# Reading a minibinder's interface with a DUF3168 protein

We begin with an 82-residue minibinder that lays its first helix, with help from strands and loops, across a loop-rich face of a DUF3168 domain-containing protein from Pseudomonadota.

Target sequence: MSFETTAQQIVYYALNGNLSAPVYDDVAVLPDGQPMSGFPYVVIGNDTHRPFDTDDTVGSSSTVTIHVWSKYPGFKECKSIMGEIYDLLNRASLTKAGFNVVDCLWEYSDTSTDPDGETRHGVTRYRLTIQET

Starting design: SLEEFRRLSREFYRIKRELLELGGRFVRPEQGVKVEGGEEYVIPESVEMPPDATPEERERAERLFKRLKEVVEEMEEWAKNQ

This is the structural model for those sequences.
């Protein structure tokens, strides 16, 4: 099985339906610059992968970057959603058929305001250690 | 019409946020509820409250969960009228 898709799939299933905002793995943005749901929303973005093999196992050390977009004034909404993500992912028991998810650990978070002065952008990243079974 | 859907979506997620703030956790069904446009709105089978939730918090969670289901019905009705 491919590690290229596994980490993202694990994160998507853990978050989708469990947050106070919709979760997209491929967001379709309408002409007004937002998805059909509007704000806030969460996008599972870039991932990285590197080998994490042992003598007996094939594995991956992967990161998944997650984006939160909000129009609420200030960072309260953005940070609330990022906290929900943390509660669901950090040291969580995550599952995927054919794999052992050894751990999922928070690496960092950051918040900023977009150039429009109104849109808040949260970025948070998780590292997953995954072994093929 | 898009503005109406977005109002319903905001209400749906506002209710989920209030449930999470009460310490609730969602028990997810095997299948979600799909609304037109390919977007899936997941209605939990139940909301698990923490053991130390007060009776008042449990009652509020029950009212919020009932309202959540009503909002999805409104979203489904919106989708039929497209």
């Amino acid at each position: 099985m491919s590690f290229e898709t596994t980490a993202q799939q694990i994160v998507y299933y853990a978050l989708n339906g469990n947050l106070s905002a919709p979760v997209y793995d491929d967001v379709a943005v309408l002409p007004d610059g937002q998805p059909m749901s509007g704000f806030p929303y969460v996008v599972i973005g870039n991932d990285t992968h590197r080998p994490f093999d042992t003598d007996d196992t094939v594995g991956s050390s992967s990161t998944v970057t997650i984006h939160v977009w909000s129009k609420y004034p200030g960072f309260k909404e953005c940070k609330s959603i990022m906290g929900e993500i943390y509660d669901l992912l950090n040291r969580a028991s995550l599952t995927k058929a054919g794999f052992n998810v050894v751990d999922c650990l928070w690496e960092y978070s950051d918040t900023s305001t977009d150039p429009d002065g109104e849109t808040r952008h949260g970025v948070t990243r998780y590292r997953l250690t995954i072994q093929e079974t | 019409s898009l503005e109406e859907f977005r109002r319903l979506s905001r209400e749906f997620y506002r209710i989920k946020r209030e449930l999470l703030e009460l310490g609730g956790r969602f028990v997810r069904p095997e299948q979600g509820v799909k609304v037109e446009g390919g977007e899936e709105y997941v209605i939990p089978e139940s909301v698990e409250m923490p053991p130390d939730a007060t009776p008042e918090e449990r009652e509020r969670a029950e009212r919020l969960f009932k309202r959540l289901k009503e909002v999805v019905e409104e979203m489904e009705e919106w989708a039929k009228n497209q």

At one end, binder R6 forms a salt bridge with target D32 and hydrogen-bonds to the backbone of target P35 and M36, while binder F5 and W78 rest against that methionine. Further along, binder Y13 covers target S20, A21 and P22, and binder R17 reaches target S20 and E77. Binder K16 and F26 meet target G17 and N18, respectively.

All structures here are modelled, and all effects on binding are computed from them rather than measured. Each round alters the parent, the best design so far, and its changes are dropped unless they improve on it.

## Round 1: L2S/S9A/E39P

What is L2S/S9A/E39P likely to do to binding? It is predicted to diminish it greatly. Serine at binder position 2 gives up leucine's contact with target L30, while position 9 still only grazes target S37. Proline 39 rests on target P22 and Y24 but loses glutamate's hydrogen bond to that tyrosine. Either loss could contribute.

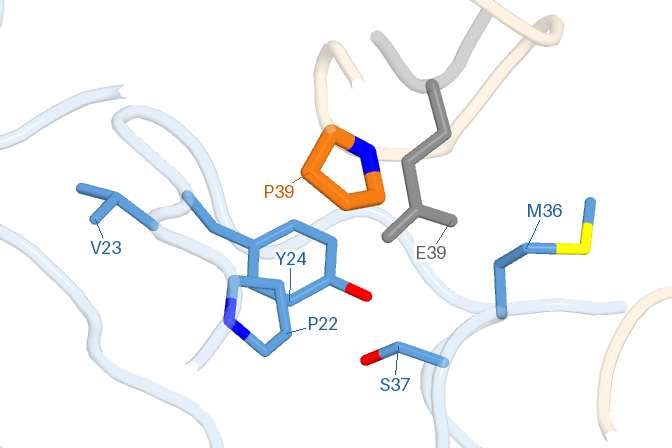
E39P beside target P22, Y24 and S37, with the old side chain gray, the new one orange and target residues blue. Throughout, dashed lines are the polar contacts of just the one model drawn; the text follows the consensus of the predictions, so the two can differ.

## Round 2: R10Y/F26T/E39M

Does the R10Y/F26T/E39M variant lose affinity? Yes, a large loss is predicted. On the binder's first strand, threonine 26 hardly reaches target N18, where phenylalanine lay. Methionine 39 trades the hydrogen bond to target Y24 for broader packing, and position 10 stays marginal. The added packing apparently cannot cover the losses.

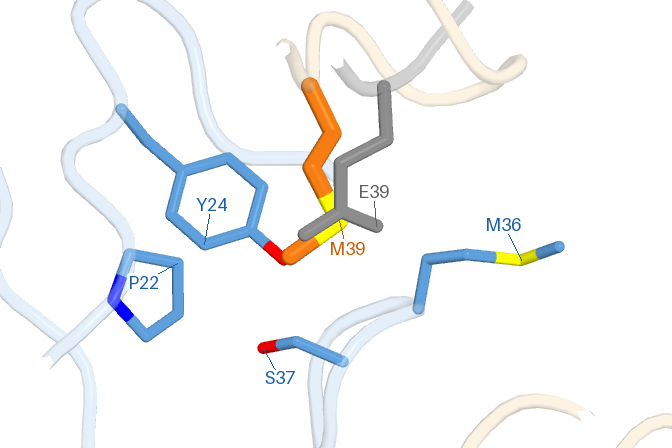
E39M with target P22, Y24, M36 and S37.

## Round 3: R6H/R17M/V42S

True or false: R6H/R17M/V42S makes a weaker binder? True, much weaker by prediction. The variant cannot be placed reliably, so its contacts are unknown. In the parent, the arginines pair with target D32 and E77, and valine 42 touches target G17. Histidine and methionine are unlikely to reproduce those salt bridges.

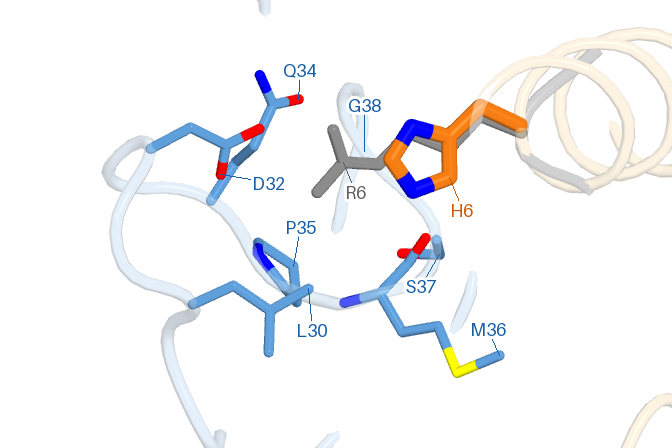
R6H laid onto the parent's pose, near target D32, P35 and M36.

## Round 4: L20I/P29Q/E39P

Does L20I/P29Q/E39P leave affinity as it was? No, predicted affinity actually increases, and this becomes the parent. Where proline 29 had no steady contact, glutamine hydrogen-bonds to target N18 and the backbone of G17. Isoleucine 20 keeps target L19 but leaves E84, and proline 39 settles against target P22, Y24 and S37. Binder E40 gains a hydrogen bond to target Y12, though binder R17 and R28 lose some contacts.

Glutamine's amide, able to donate and accept hydrogen bonds, plausibly suits this polar loop, but no change is isolated. E39P has now appeared in both a loss and a gain, so its companions matter.

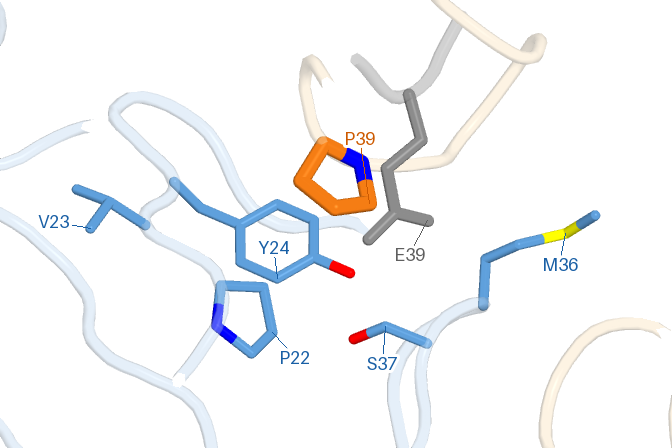
E39P with target P22, V23, Y24 and S37.

## Round 5: L2M/Y13D/R17Q

Could you say whether the binder attaches better after L2M/Y13D/R17Q? No, it is expected to attach far less well. Aspartate 13 only brushes target P22, glutamine 17 lets go of target S20, and methionine 2 hardly meets target L30 and M36. The binder shifts. A small charged group is probably a poor substitute for a ring lying over alanine and proline.

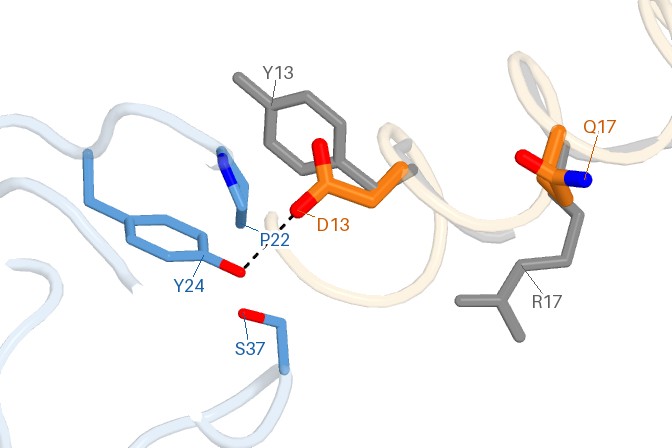
Y13D/R17Q near target P22, Y24 and S37, with the parent laid onto the new pose.

## Round 6: Q29R/E40A/W78Y

Can Q29R/E40A/W78Y out-bind the parent? No, it falls short in the prediction. Arginine 29 still bonds to target N18, but exchanges the backbone of target G17 for that of target Y13 and N16. Alanine 40 loses the hydrogen bond to target Y12. Since tyrosine 78 still rests on target M36, the altered polar contacts seem the likelier cause.

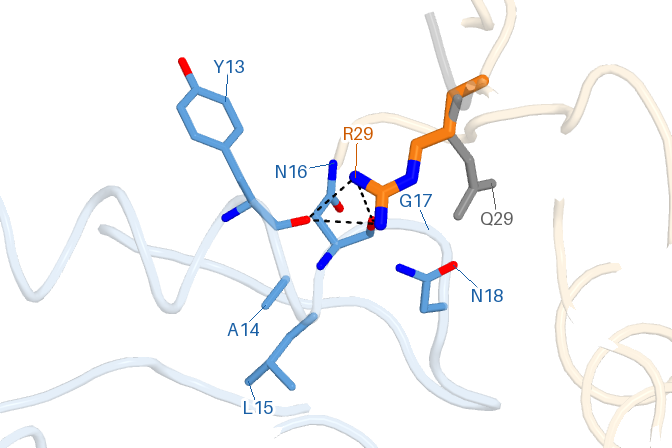
Q29R among target Y13, N16, G17 and N18.

## Round 7: Y13M/R17N/G38E

What should we expect Y13M/R17N/G38E to do to binding? It is computed to diminish it sharply, and no dependable placement emerges. The changes remove the ring over target S20 to P22, shorten another contact with S20, and add a charge near target Y24 and M36. Any of these might unsettle the interface.

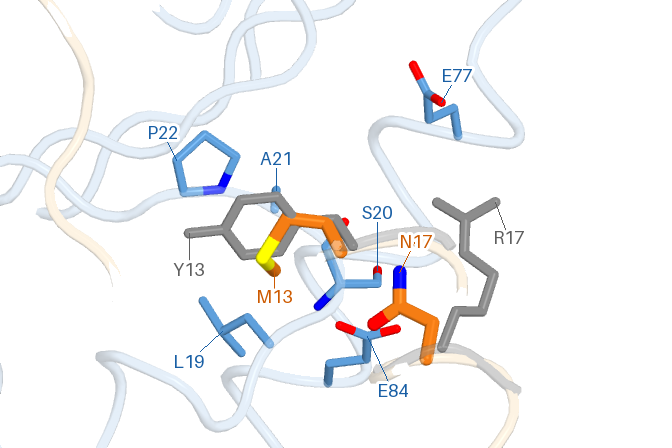
Y13M/R17N laid onto the parent's pose, beside target S20, A21, P22 and E77.

## Round 8: S9N/Y13K/R17Y

Does S9N/Y13K/R17Y cost affinity? Yes, predicted affinity falls steeply, and the binding arrangement is uncertain. Binder S9 was only at the fringe of target S37, so suspicion falls on positions 13 and 17. A tyrosine one helical turn away does not appear to replace the one over target P22.

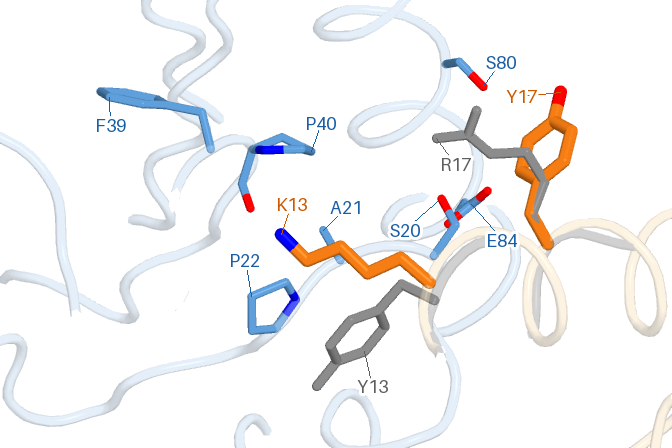
Y13K/R17Y superimposed on the parent's pose, near target S20, A21 and P22.

## Round 9: R6E/K16R/Q29E

Is it true that R6E/K16R/Q29E weakens the binder? Yes, the predicted weakening is severe, with no trustworthy pose. Glutamate 6 would face the like-charged target D32. Neither it nor glutamate 29 can donate side-chain hydrogen bonds to backbone oxygens, a plausible further cost. The role of K16R, beside target G17, cannot be separated out.

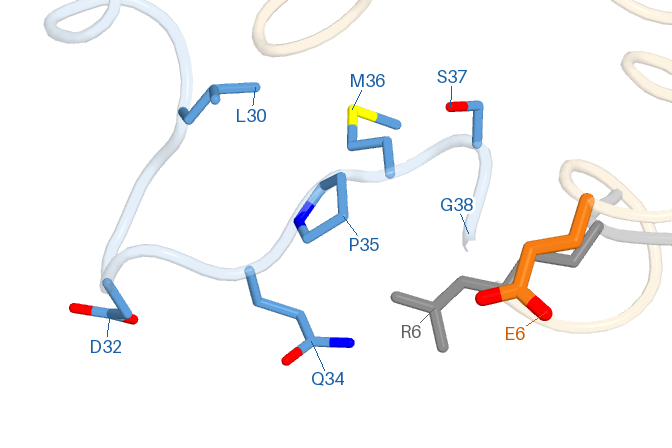
R6E with target D32, Q34, P35 and M36.

## Round 10: R17T/E36F/E40Q

Does R17T/E36F/E40Q leave affinity intact? No, computed affinity drops a long way. Threonine 17 no longer reaches target S20, and phenylalanine 36 finds no lasting partner. Glutamine 40 bonds through its backbone to target N16, but the bond to target Y12 is gone. The binder shifts and loses packing at target L19 and N18, suggesting that the damage spreads.

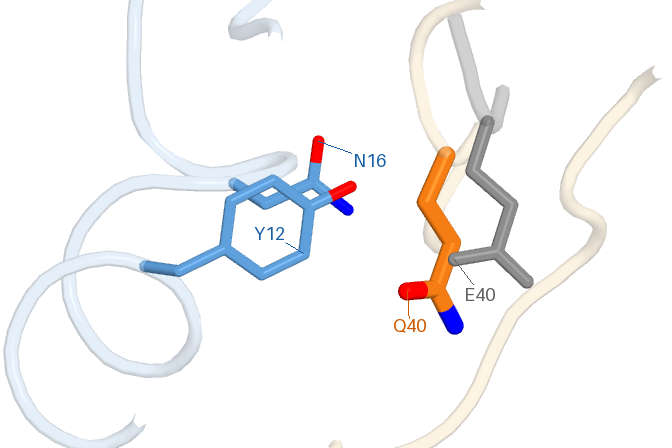
E40Q beside target Y12 and N16.

## Round 11: R6V/P39M/E40Y

Would you say the binder attaches better after R6V/P39M/E40Y? No, modelled attachment is much poorer. It sits differently altogether, with valine 6 against target Y108, tyrosine 40 at target E4 and D47, and methionine 39 scarcely engaged. These new contacts probably reflect the loss of the old anchors at target D32, Y24 and Y12.

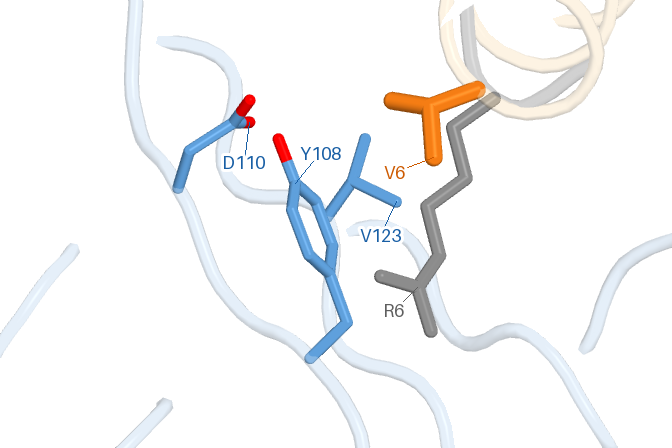
R6V near target Y108, D110 and V123, with the parent laid onto the new pose.

## Round 12: S9D/I20M/Q29L

Can S9D/I20M/Q29L bind more tightly than the parent? No, it is predicted to fall far short. Leucine 29 still touches target G17, but its side chain cannot make glutamine's hydrogen bonds. Methionine 20 moves from target L19 to S20, aspartate 9 meets target S37, and binder F26 leaves target N18. Contact alone seems insufficient where the target offers polar partners.

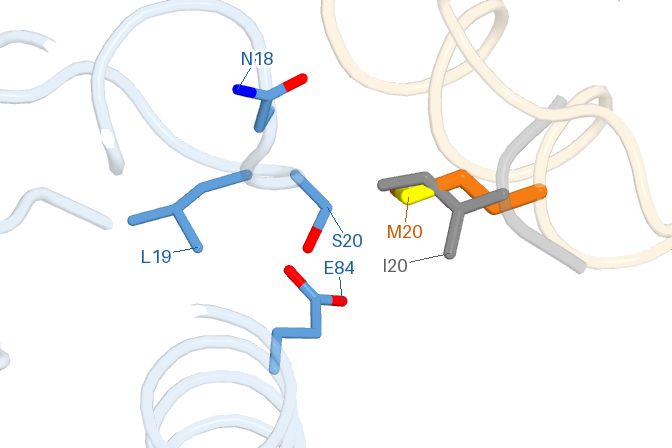
I20M with target N18, L19, S20 and E84.

## Round 13: L2E/F5L/K16R

How is L2E/F5L/K16R likely to affect binding? The prediction is a large decline, without a reliable pose. Binder L2 and F5 both lie against target M36 in the parent, so a charge and a smaller side chain might spoil that nonpolar patch. Arginine 16 may also fit target G17 less well than lysine.

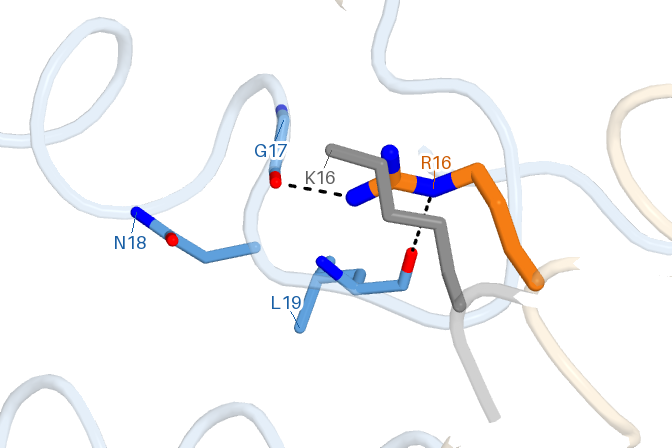
K16R beside target G17, N18 and L19.

## Round 14: R6Y/Y13L/R17Y

Does the R6Y/Y13L/R17Y variant lose affinity? Yes, heavily, according to the prediction, and its position is unresolved. Tyrosine 6 cannot form a salt bridge with target D32, and the other changes replace the side chains lying over target S20. The helix probably loses support at both sites.

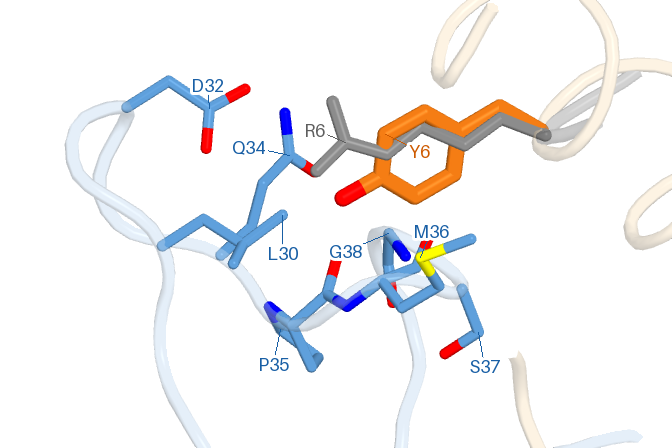
R6Y laid onto the parent's pose, near target D32, P35 and M36.

## Round 15: F5I/R6K/K16N

True or false: F5I/R6K/K16N weakens binding? True, and the computed effect is large. Lysine 6 keeps the positive charge yet merely leans on target M36, without the salt bridge or backbone bonds. This suggests that arginine's broad, hydrogen-donating tip matters beyond its charge. However, isoleucine 5 also loses target M36, and although asparagine 16 bonds to the target backbone at G17 and L19, binder Q29 loses its hold on G17.

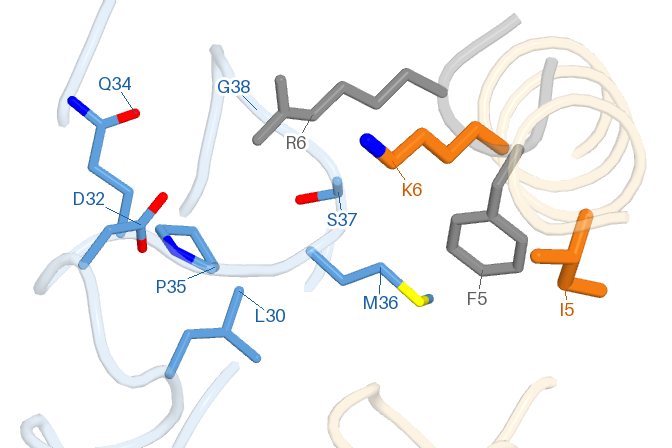
R6K/F5I with target D32, P35, M36 and S37.

## Round 16: K16E/P39L/E40R

Does affinity survive K16E/P39L/E40R intact? No, it is predicted to drop sharply. The charge reversals at binder positions 16 and 40 come with lost hydrogen bonds to target G17 and Y12, and leucine 39 retains only target Y24. The binder shifts, and its Q29 disengages. Exchanging donors and acceptors probably mismatches this surface.

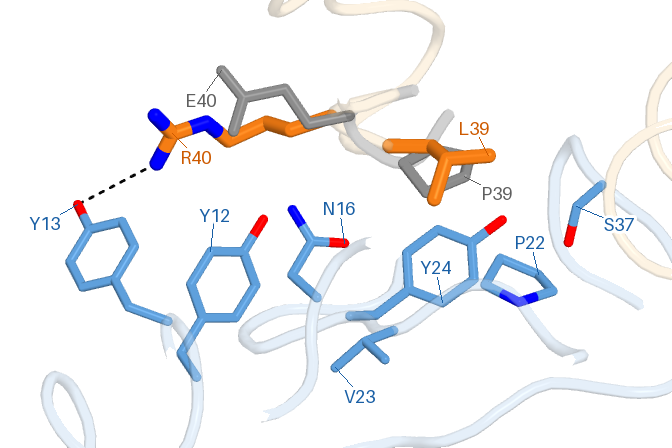
P39L/E40R near target Y12, N16, P22 and Y24.

## Round 17: V35R/G37E/V42A

Can you tell whether V35R/G37E/V42A helps the binder attach? It is expected to attach far less well. Binder V35 and G37 only skimmed the region around target M36, and V42 skimmed target N16 and G17. None of their replacements holds a contact, and the pose moves. Such light contacts hardly explain so large a loss; altered loop or strand shape might.

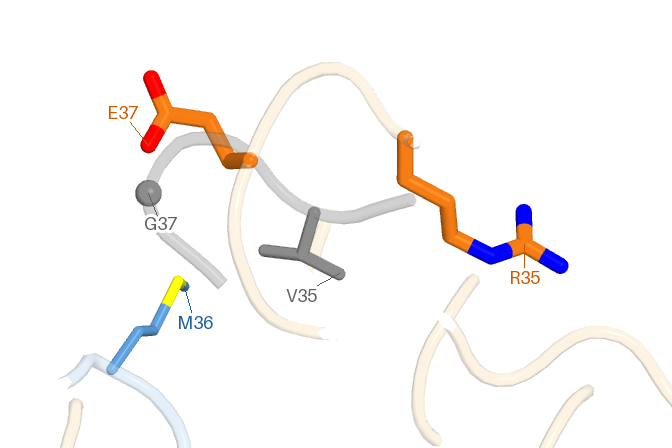
V35R/G37E near target M36, with the parent laid onto the new pose.

## Round 18: E18Q/Q31P/V72A

Can E18Q/Q31P/V72A out-bind the parent? Yes, by prediction it can, and it becomes the new parent. These binder positions, in the first helix, second strand and second helix, have no steady target contact before or after. Elsewhere, binder R17 regains packing against target E77, and the backbone of binder E40 bonds to target N16, while binder K16 loses packing against target G17. An indirect adjustment is plausible, but the contacts do not identify its cause.

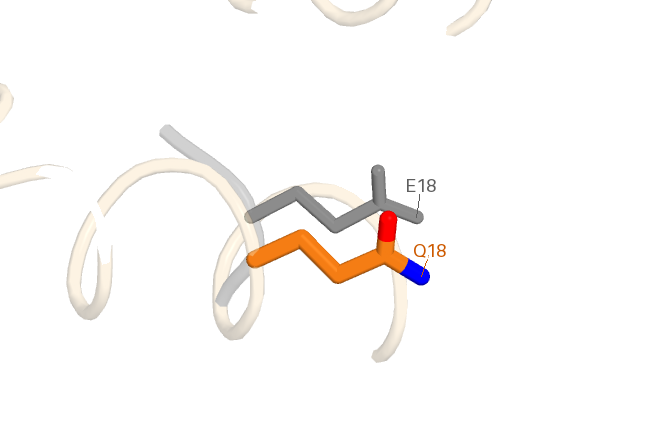
E18Q, with no target residue close enough to be drawn.

## Round 19: R6G/F26Q/P39T

What is R6G/F26Q/P39T likely to do to binding? It is predicted to diminish it greatly. Glycine 6 forfeits arginine's salt bridge and hydrogen bonds, and glutamine 26 only grazes target G17 and N18. Threonine 39 gains hydrogen bonds to target N16 and the backbone of V23, but binder E40 loses target Y12. The new bonds apparently cannot repay the losses.

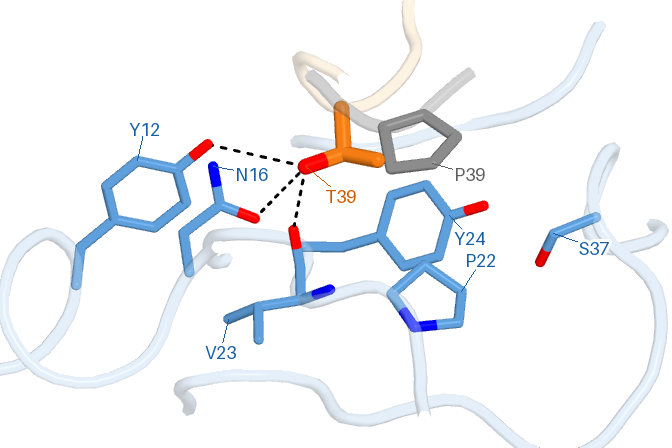
P39T with target Y12, N16, V23 and Y24.

## The resulting design: E18Q/L20I/P29Q/Q31P/E39P/V72A

The best design combines rounds 4 and 18. Its interface is modelled with confidence, and it is predicted to bind far better than the start.

Final sequence: SLEEFRRLSREFYRIKRQLIELGGRFVRQEPGVKVEGGPEYVIPESVEMPPDATPEERERAERLFKRLKEVAEEMEEWAKNQ

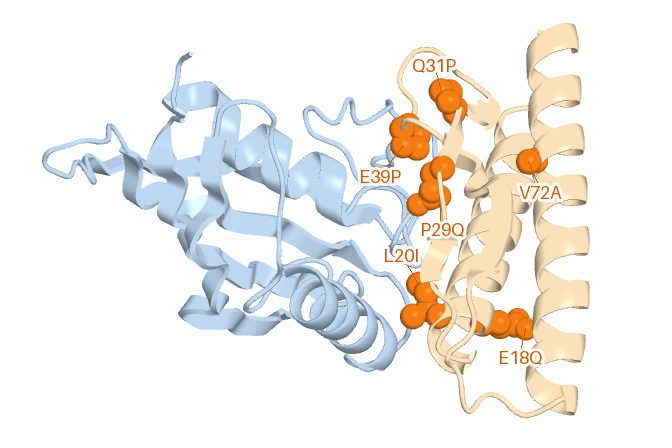
The whole final complex, with the target pale blue, the binder pale orange and side chains that differ from the start as orange spheres.

## What does this target want?

The predictions favor a helix carrying arginine at position 6, for target D32 and the nearby backbone, tyrosine at 13, over target S20 to P22, and arginine at 17, for target S20 and E77. They also favor nonpolar side chains around target M36, supplied by binder L2, F5, V35 and W78, and against target L19, supplied by binder I20.

Around target G17 and N18, the favored combination is binder K16 and Q29 for hydrogen bonds, with F26 for packing. In the binder's loop, proline 39 fits against target P22 and Y24, while glutamate 40 accepts a hydrogen bond from target Y12.

The predictions discourage replacing the arginines at 6 and 17, removing the rings at 5, 13 and 26, reversing interface charges, or adding charges around target M36. Because every round combines changes, these preferences remain inferences. Positions with little or no contact deserve attention too, since changing them can move predicted binding in either direction.